# Mutating an antibody Fv against a DUF192 domain protein

The starting design was an antibody Fv modelled against a DUF192 domain-containing protein from Hyphomicrobiales.

Target sequence: MIETVSGEARRFAMEYAITVGEREQGLMGRKLLGPDEGMIFDFGATQSAVMWMKNTILSLDMLFVNEKGEVVGVAERTQPYSEDIIPSPGPVRYVIEINGGRAQALGITPGSRVVQGLRPPS

Starting design: VH: EVQLQQSGAELVKPGASVKLSCTASGFEFEFVSMHWVKQRPEQGLEWIGRIIVGIGDTKYDPKFQGKATITADTSSNSAYLQLSSLTSEDTAVYYCSRIPKYVPLDYWGQGTLVTVSA VL: DIQMTQSPSSLSASLGGKVTITCKASQDLYRLLAWYQHKPGKGPRLLIHYTSTLRPGIPSRFSGSGSGRDYSFSISNLEPEDIATYYCLQYASGHTFGGGTKLEIK

Predicted structure:
């Protein structure tokens, strides 16, 4: 669950990419992603992250999230199939990918916080 | 199991063209880009270009623009490299490889030797 | 275009020893640097990607490190099967191989 800077709660059903293999797969080849679905990449530690849209059919919004769960950057409406790198705006631990345009539609901006769900349920 | 099977060795004359094939199995061919790499005798590896299979988009290293043409056929799970106006400079082993997303050139074909000889 | 300088061009080392190979890029790679092993008659084998991530099945005696423009690759406890030519690959912008390093065991 993500809380906007205005206090609005936004809920998503998330897949988790935690292992090296899961992160390497990402949303490659995915043709459908529901408006309230997404993927959380957990790099295991704070680091500079680099994302891209290679072989990715959907347009995505990418939320760069630090260890404390704060959104520190948003890359909106990334170009499907683009091979350009998308570096994080500094060290982060998580990247959240959702449908392109959903961040703007839901008011998710830098300063928003992931208040629940950064880790899969135990 | 991921496999990339390349066509057999070619002996061709200068000025001719040749078309090499690379047949994929063990993965969803439409979800990767297919890449071609050249190695001249006693020399290093050179990236030629790639095709994004799902949309047919191609890119080439400037050295190979006009020399190489990369295509793909999803019905046969095959990528192709056509080399035109062959010269002795084109004598090399040619490899195909794939990039799924975050792992570069993770599986390679066995290579195809092209010999350009008068 | 990103230029890659790989050093040295050849190495000779003893069994059980350690070697280090370097690649320097003309610009920041954001750690998007891979290492390949190439033996005659076979296609190259991916050993390491993203600077330091070992491929499944690759022995831990292979390692990589670096950031920015400067990257290193090491093999410890050298074995006869490590005789090969090794290449770095940058994949931050297009794809560029280093010039290669031929490793011999004396």
């Amino acid at each position: 669950m993500i809380e906007t800077v205005s206090g609005e709660a936004r809920r998503f059903a998330m897949e988790y990419a935690i292992t090296v293999g899961e992160r390497e797969q990402g949303l490659m080849g995915r043709k459908l992603l529901g408006p309230d679905e997404g993927m959380i990449f957990d790099f295991g530690a704070t680091q500079s992250a680099v994302m891209w849209m290679k072989n990715t059919i959907l347009s995505l919004d990418m939320l760069f999230v630090n260890e404390k769960g704060e959104v520190v950057g948003v890359a909106e409406r990334t170009q499907p199939y683009s091979e350009d790198i998308i570096p994080s705006p500094g060290p982060v631990r998580y990247v959240i990918e959702i449908n392109g345009g959903r961040a703007q539609a839901l008011g998710i901006t830098p300063g928003s916080r992931v208040v629940q769900g950064l880790r899969p349920p135990s | 199991e991921v496999q990339l099977q390349q066509s057999g060795a070619e002996l061709v004359k200068p000025g001719a063209s040749v078309k090499l094939s690379c047949t994929a199995s063990g993965f969803e061919f439409e979800f990767v880009s297919m890449h071609w790499v050249k190695q001249r005798p006693e020399q290093g590896l050179e990236w030629i270009g790639r095709i994004i299979v799902g949309i047919g988009d191609t890119k080439y290293d400037p050295k190979f623009q006009g020399k190489a043409t990369i295509t793909a056929d999803t019905s046969s799970n095959s990528a192709y490299l056509q080399l035109s106006s062959l010269t002795s400079e084109d004598t090399a082993v040619y490899y195909c490889s794939r990039i799924p997303k975050y792992v570069p050139l993770d599986y390679w074909g066995q290579g195809t030797l092209v010999t350009v000889s008068a | 275009d990103i230029q890659m300088t790989q050093s040295p061009s050849s190495l000779s080392a003893s069994l059980g020893g350690k070697v280090t190979i370097t690649c320097k890029a003309s610009q920041d790679l954001y750690r998007l640097l891979a290492w390949y092993q190439h033996k005659p008659g076979k296609g190259p084998r991916l050993l390491i990607h993203y600077t330091s991530t070992l491929r499944p099945g690759i022995p831990s005696r292979f390692s990589g490190s670096g950031s920015g423009r400067d990257y290193s690759f090491s093999i410890s406890n050298l074995e006869p099967e490590d005789i090969a030519t090794y290449y770095c690959l940058q994949y931050a912008s297009g794809h560029t191989f280093g010039g290669g390093t031929k490793l011999e065991i004396k």

Residues are numbered sequentially along each chain, not by an antibody scheme. Every structure here, and every gain, loss or tie, was computed rather than measured.

In CDR-H3, heavy-chain Ile99 to Val103 lay across target Glu24, Met28, Met51, Trp52 and Lys54 to Thr56. In CDR-H2, heavy-chain Arg50 formed a salt bridge with target Glu83, while heavy-chain Ile52 and Ile55 rested against target Tyr81. Light-chain Leu32 and Tyr91 met target Trp52, and light-chain Tyr30 covered target Val50, Ile85 and Pro87.

## Trial 1: heavy-chain F31Y+I55Y

With F31Y+I55Y, the Fv was predicted to bind about as avidly as the starting design, which remained the incumbent. In CDR-H1, heavy-chain Tyr31 kept the phenylalanine's contact with target Gly29 and also reached Met28. Heavy-chain Tyr55 leaned on target Tyr81 as the isoleucine had, so the larger side chains seemed mostly to repeat existing packing.

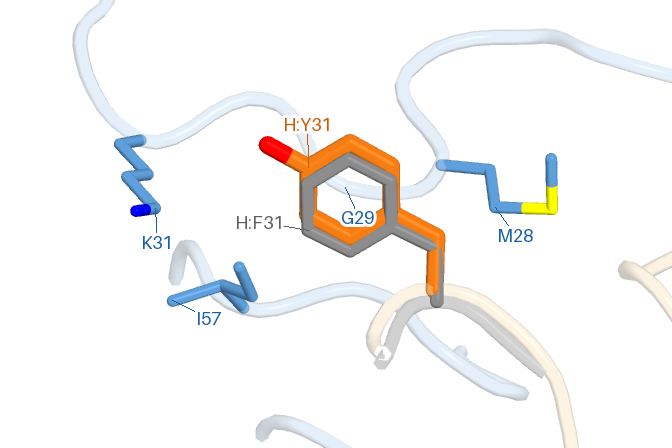
Heavy-chain F31Y is shown with the old side chain gray, the new one orange, and target Met28, Gly29, Lys31 and Ile57 blue. Only one of the repeated predictions is pictured each time, with dashes for its possible hydrogen bonds; the text follows the consensus of the predictions, so the two can differ.

## Trial 2: light-chain H49R

The computed verdict on H49R was an equivalent binder, and the incumbent stayed. At this framework position, histidine's hydrogen bond to target Glu24 became a salt bridge. Arginine complements a carboxylate, but trading one polar contact for another apparently added little.

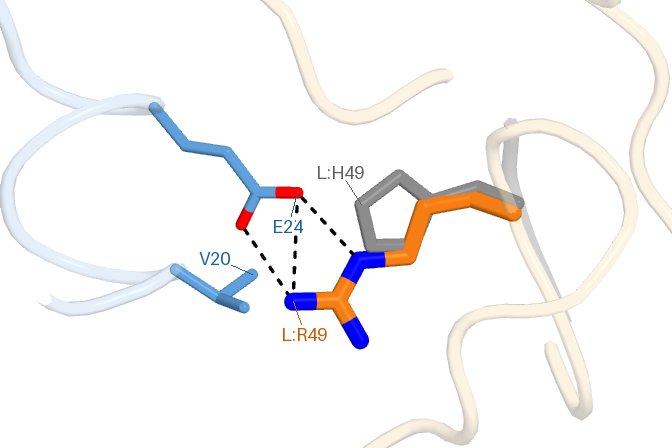
Light-chain H49R is shown with target Val20 and Glu24.

## Trial 3: heavy-chain I99E

With I99E present, the modelled hold on the target tightened, and this variant became the incumbent. Isoleucine had offered only a backbone hydrogen bond to target Asn55. Glutamate preserved it and added a salt bridge to target Lys54, the likeliest source of the gain. Elsewhere, light-chain Leu32 picked up target Ile85, while light-chain Tyr50 lost a hydrogen bond to the backbone of target Ser48.

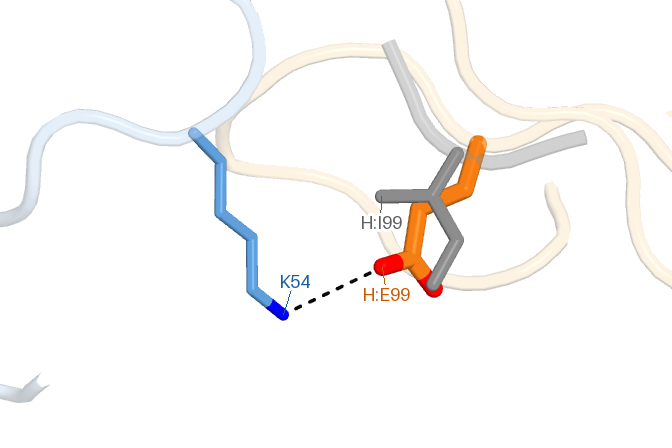
Heavy-chain I99E is shown with target Lys54.

## Trial 4: heavy-chain G54R

The Fv with G54R was expected to bind more avidly than the incumbent and replaced it. The CDR-H2 glycine had only grazed target Tyr81, whereas arginine lay against target Ile57. Its positive charge came close to target Lys31, but that lysine also gained a salbridge partner in heavy-chain Glu30. The added contacts plausibly outweighed the repulsion.

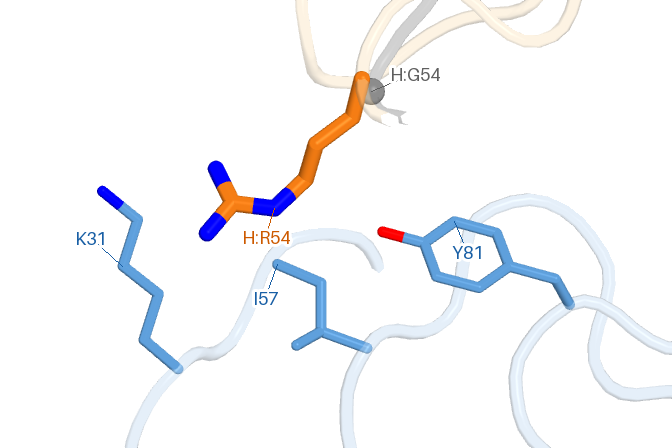
Heavy-chain G54R is shown with target Lys31, Ile57 and Tyr81.

## Trial 5: heavy-chain F31D + light-chain A92R

The prediction for F31D+A92R was an improved binder, and both mutations were carried forward. Heavy-chain Asp31 gave up the phenylalanine's packing against target Gly29 and Lys31 and merely skimmed the surface. In CDR-L3, light-chain Arg92 settled against target Ile85, which alanine had scarcely reached.

Heavy-chain Arg54 gained a hydrogen bond to target Tyr81, and light-chain Tyr30 renewed its contacts with target Val50 and Pro87. Heavy-chain Glu30 lost its salt bridge, and light-chain Leu32 left target Ile85. Neither mutation was tested alone, so the credit could not be divided.

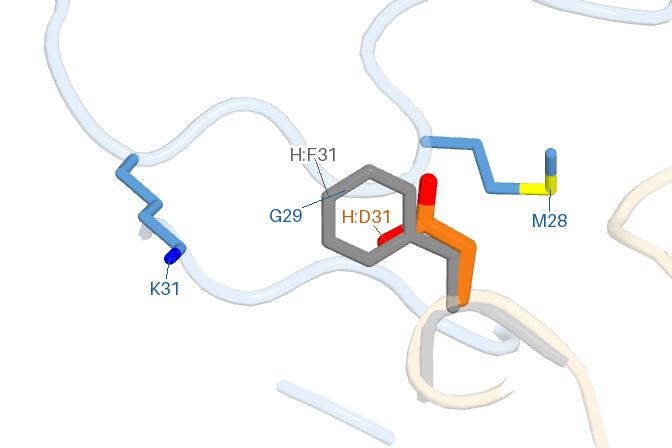
Heavy-chain F31D is shown with target Met28, Gly29 and Lys31.

## Trial 6: heavy-chain E99S

With E99S in place, the predicted hold loosened, so glutamate was retained. Serine kept the backbone hydrogen bond to target Asn55 but could not form the salt bridge with target Lys54. A new hydrogen bond from heavy-chain Ser33 to target Asn55 apparently did not compensate, which supported the value of the charge pair.

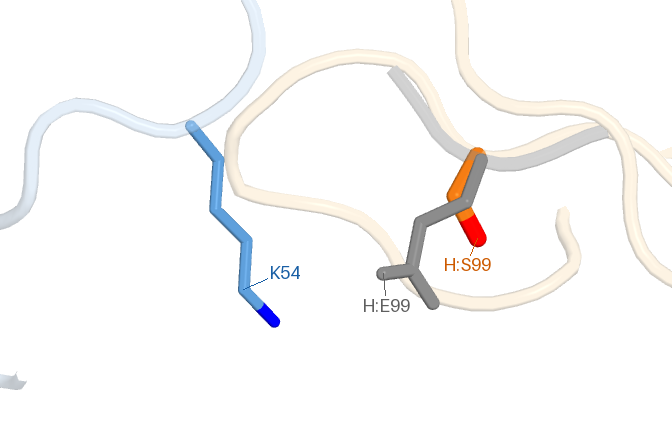
Heavy-chain E99S is shown with target Lys54.

## Trial 7: light-chain T51A

The T51A variant was predicted to bind about as avidly as the incumbent and was not adopted. Neither threonine nor alanine at this CDR-L2 position made lasting contact with the target, consistent with the tie.

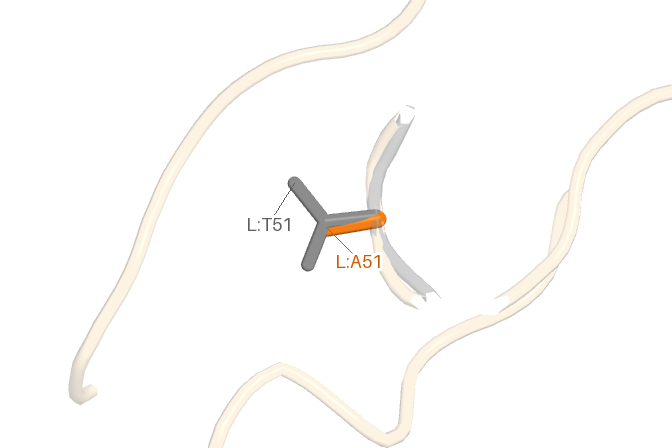
Light-chain T51A is shown with no target residue near enough to draw.

## Trial 8: heavy-chain I52V+P100W

The computed verdict on I52V+P100W was a severely impaired binder, and the pair was dropped. Heavy-chain Val52 still met target Tyr81. Heavy-chain Trp100 spread over target Glu24, Gln25 and Met28, where proline had packed against Met28 alone, but heavy-chain positions 99 and 100 both lost their backbone hydrogen bonds to target Asn55. Replacing the rigid proline may have reshaped the loop, although a cost from the valine could not be excluded.

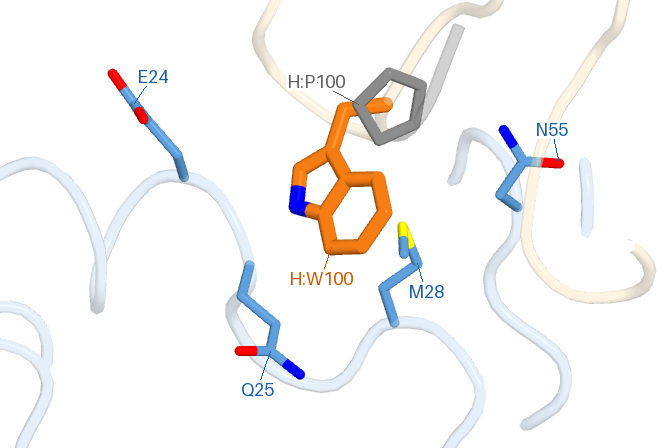
Heavy-chain P100W is shown with target Glu24, Gln25, Met28 and Asn55.

## Trial 9: heavy-chain K59Y+K101Y + light-chain R92W

With K59Y+K101Y+R92W, the predicted hold loosened greatly, and the incumbent stood. Beforehand, heavy-chain Lys101 had lain against target Met28, Trp52 and Lys54, with hydrogen bonds to Trp52 and Thr56. Heavy-chain Lys59 had brushed target Glu83, and light-chain Arg92 had rested on target Ile85. The variant could not be placed reliably, so its contacts were unknown. Crowding at the closely surrounded heavy-chain position 101 was one possible cause.

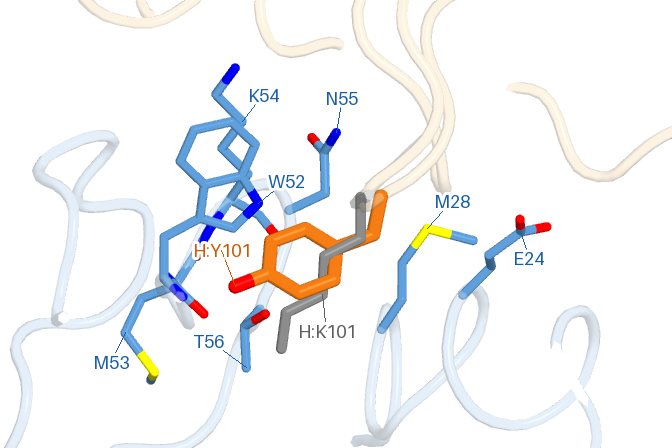
Heavy-chain K101Y is overlaid on the earlier design's pose, with target residues including Met28, Trp52, Lys54 and Thr56.

## Trial 10: heavy-chain K101L + light-chain Y30M

The Fv carrying K101L+Y30M was expected to bind less avidly than the incumbent and was set aside. Heavy-chain Leu101 retained contact with target Met28 and Lys54 and the backbone hydrogen bond to Trp52, but lost the packing against Trp52 and the hydrogen bond to Thr56. In CDR-L1, light-chain Met30 kept target Val50 but released Ile85 and Pro87. Losing the lysine's polar tip, the tyrosine's broad ring or both could have explained the decline.

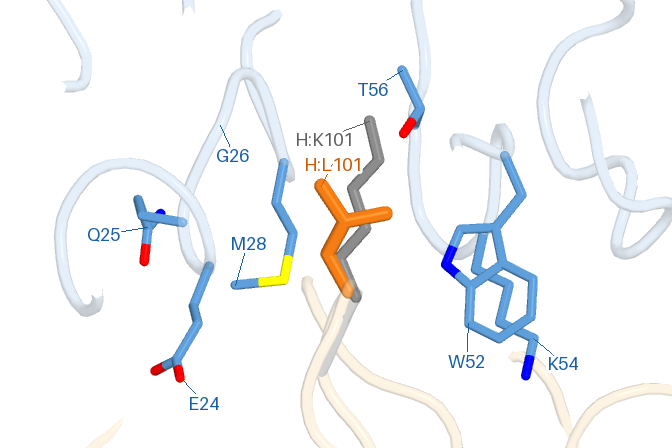
Heavy-chain K101L is shown with target residues including Met28, Trp52, Lys54 and Thr56.

## Trial 11: heavy-chain E30A + light-chain H49R+H95F

The prediction for E30A+H49R+H95F was an improved binder, which became the incumbent. Heavy-chain position 30 had no persistent target contact before or after, and light-chain position 95 stayed at the fringe of target Lys54. Light-chain Arg49 again turned a hydrogen bond to target Glu24 into a salt bridge.

Heavy-chain Ser33 gained a hydrogen bond to target Asn55, and heavy-chain Glu99 now packed against target Lys54, though near the like charge of target Glu83. H49R alone had been neutral in the starting design, and the contacts did not reveal which mutation mattered here.

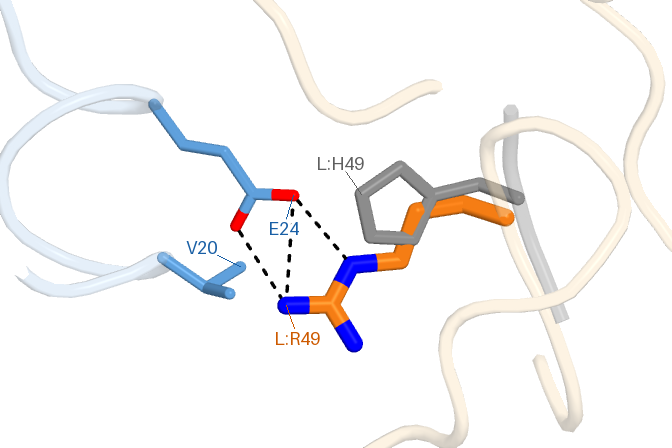
Light-chain H49R is shown with target Val20 and Glu24.

## Trial 12: heavy-chain E99W

Once E99W was introduced, the modelled hold weakened sharply, and the mutation was discarded. Glutamate had paired with target Lys54 and bonded through the backbone to target Asn55, whereas the tryptophan variant had no dependable placement. Serine had also removed the charge but done less harm, suggesting that bulk carried a further cost.

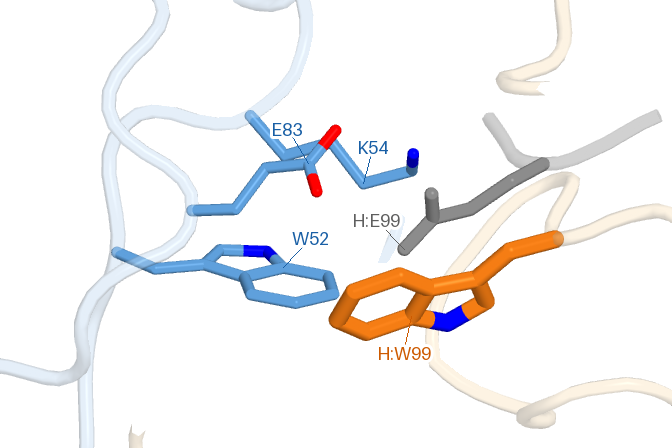
Heavy-chain E99W is shown with target Trp52, Lys54 and Glu83.

## Trial 13: heavy-chain R54G

The R54G reversion was predicted to bind less avidly than the incumbent, so arginine stayed. Glycine removed the like charge near target Lys31 but surrendered the packing against target Ile57, leaving only a glancing contact with Tyr81. Heavy-chain Glu30 was already gone, so arginine's advantage did not require that residue's earlier salt bridge and probably came from its own packing.

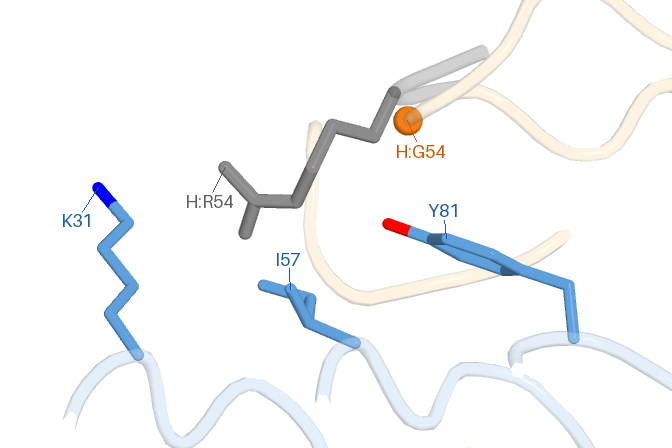
Heavy-chain R54G is shown with target Lys31, Ile57 and Tyr81.

## Trial 14: heavy-chain V32H+R54W+K101A

The computed verdict on V32H+R54W+K101A was a greatly impaired binder, leaving the incumbent unchanged. No trustworthy binding arrangement emerged. Heavy-chain Val32 had hardly touched target Asn55, but heavy-chain Arg54 had covered target Ile57, and heavy-chain Lys101 had fitted among target Met28, Trp52, Lys54 and Thr56. Shortening that lysine was a plausible cause, though it could not be separated from the other mutations.

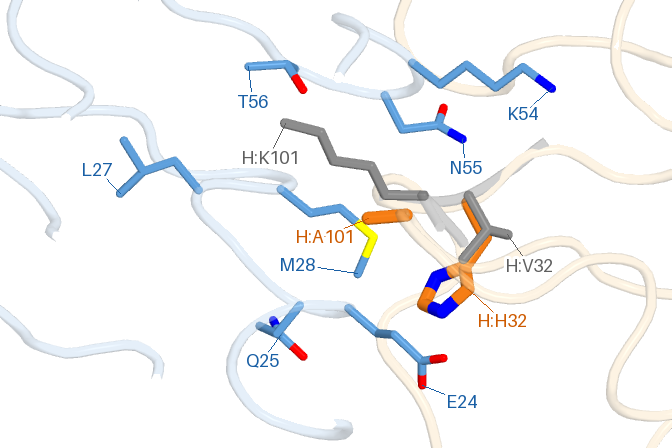
Heavy-chain K101A and V32H are overlaid on the earlier design's pose, with target residues including Met28, Lys54, Asn55 and Thr56.

## Trial 15: heavy-chain K59N + light-chain L32F

With K59N+L32F present, the predicted hold became far looser, and neither mutation was kept. Heavy-chain position 59 made no consistent target contact with either side chain. Light-chain Phe32 kept the leucine's contact with target Trp52 and added Val50 and Ile85, while light-chain Tyr30 lost target Pro87 and light-chain Arg49 gained packing against target Glu24. The new ring may have crowded the neighbouring tyrosine, but the contacts did not explain so large a drop.

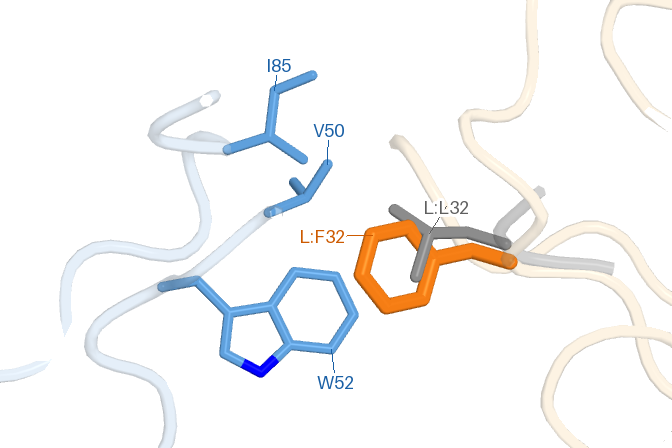
Light-chain L32F is shown with target Val50, Trp52 and Ile85.

## The final design

The best design was the incumbent from trial 11, carrying heavy-chain E30A+F31D+G54R+I99E and light-chain H49R+A92R+H95F. It was predicted to bind far better than the starting design, and its interface was modelled with confidence.

Final design: VH: EVQLQQSGAELVKPGASVKLSCTASGFEFADVSMHWVKQRPEQGLEWIGRIIVRIGDTKYDPKFQGKATITADTSSNSAYLQLSSLTSEDTAVYYCSREPKYVPLDYWGQGTLVTVSA VL: DIQMTQSPSSLSASLGGKVTITCKASQDLYRLLAWYQHKPGKGPRLLIRYTSTLRPGIPSRFSGSGSGRDYSFSISNLEPEDIATYYCLQYRSGFTFGGGTKLEIK

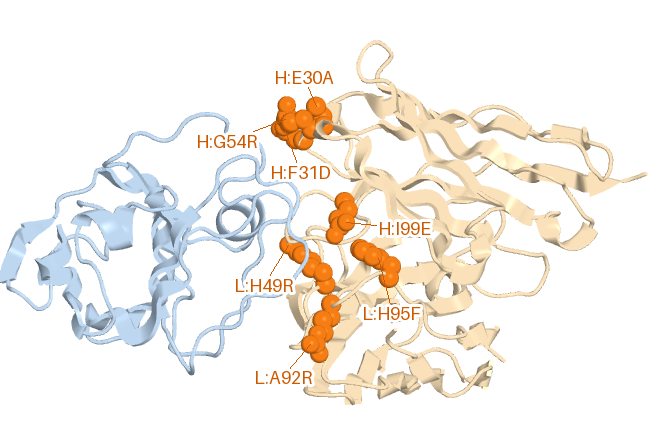
The whole final complex is shown with the target pale blue, the binder pale orange and the side chains that differ from the start as orange spheres.

## What the predictions favored against this target

CDR-H3 carried the core of the interface. The predictions favored an acidic side chain at heavy-chain position 99, facing target Lys54, over isoleucine, serine or tryptophan. They also favored keeping heavy-chain Pro100, with its backbone bond to target Asn55, and the long, polar-tipped heavy-chain Lys101, although both were changed only alongside other mutations. Heavy-chain Tyr102 against target Trp52 and heavy-chain Arg50 against target Glu83 were part of the final interface but were never varied.

Around that core, arginine was preferred to glycine at heavy-chain position 54, where it reached target Ile57. The favored light chain presented aromatic Tyr30 and Tyr91, medium-sized Leu32 and long Arg92 to the hydrophobic patch of target Val50, Trp52, Ile85 and Pro87. Either histidine or arginine at light-chain position 49 served as a polar partner for target Glu24.

The main thing to avoid was extra aromatic bulk at heavy-chain positions 99 to 101 or light-chain position 32. Every variant that included it had far weaker predicted binding, even when the new ring touched more of the target.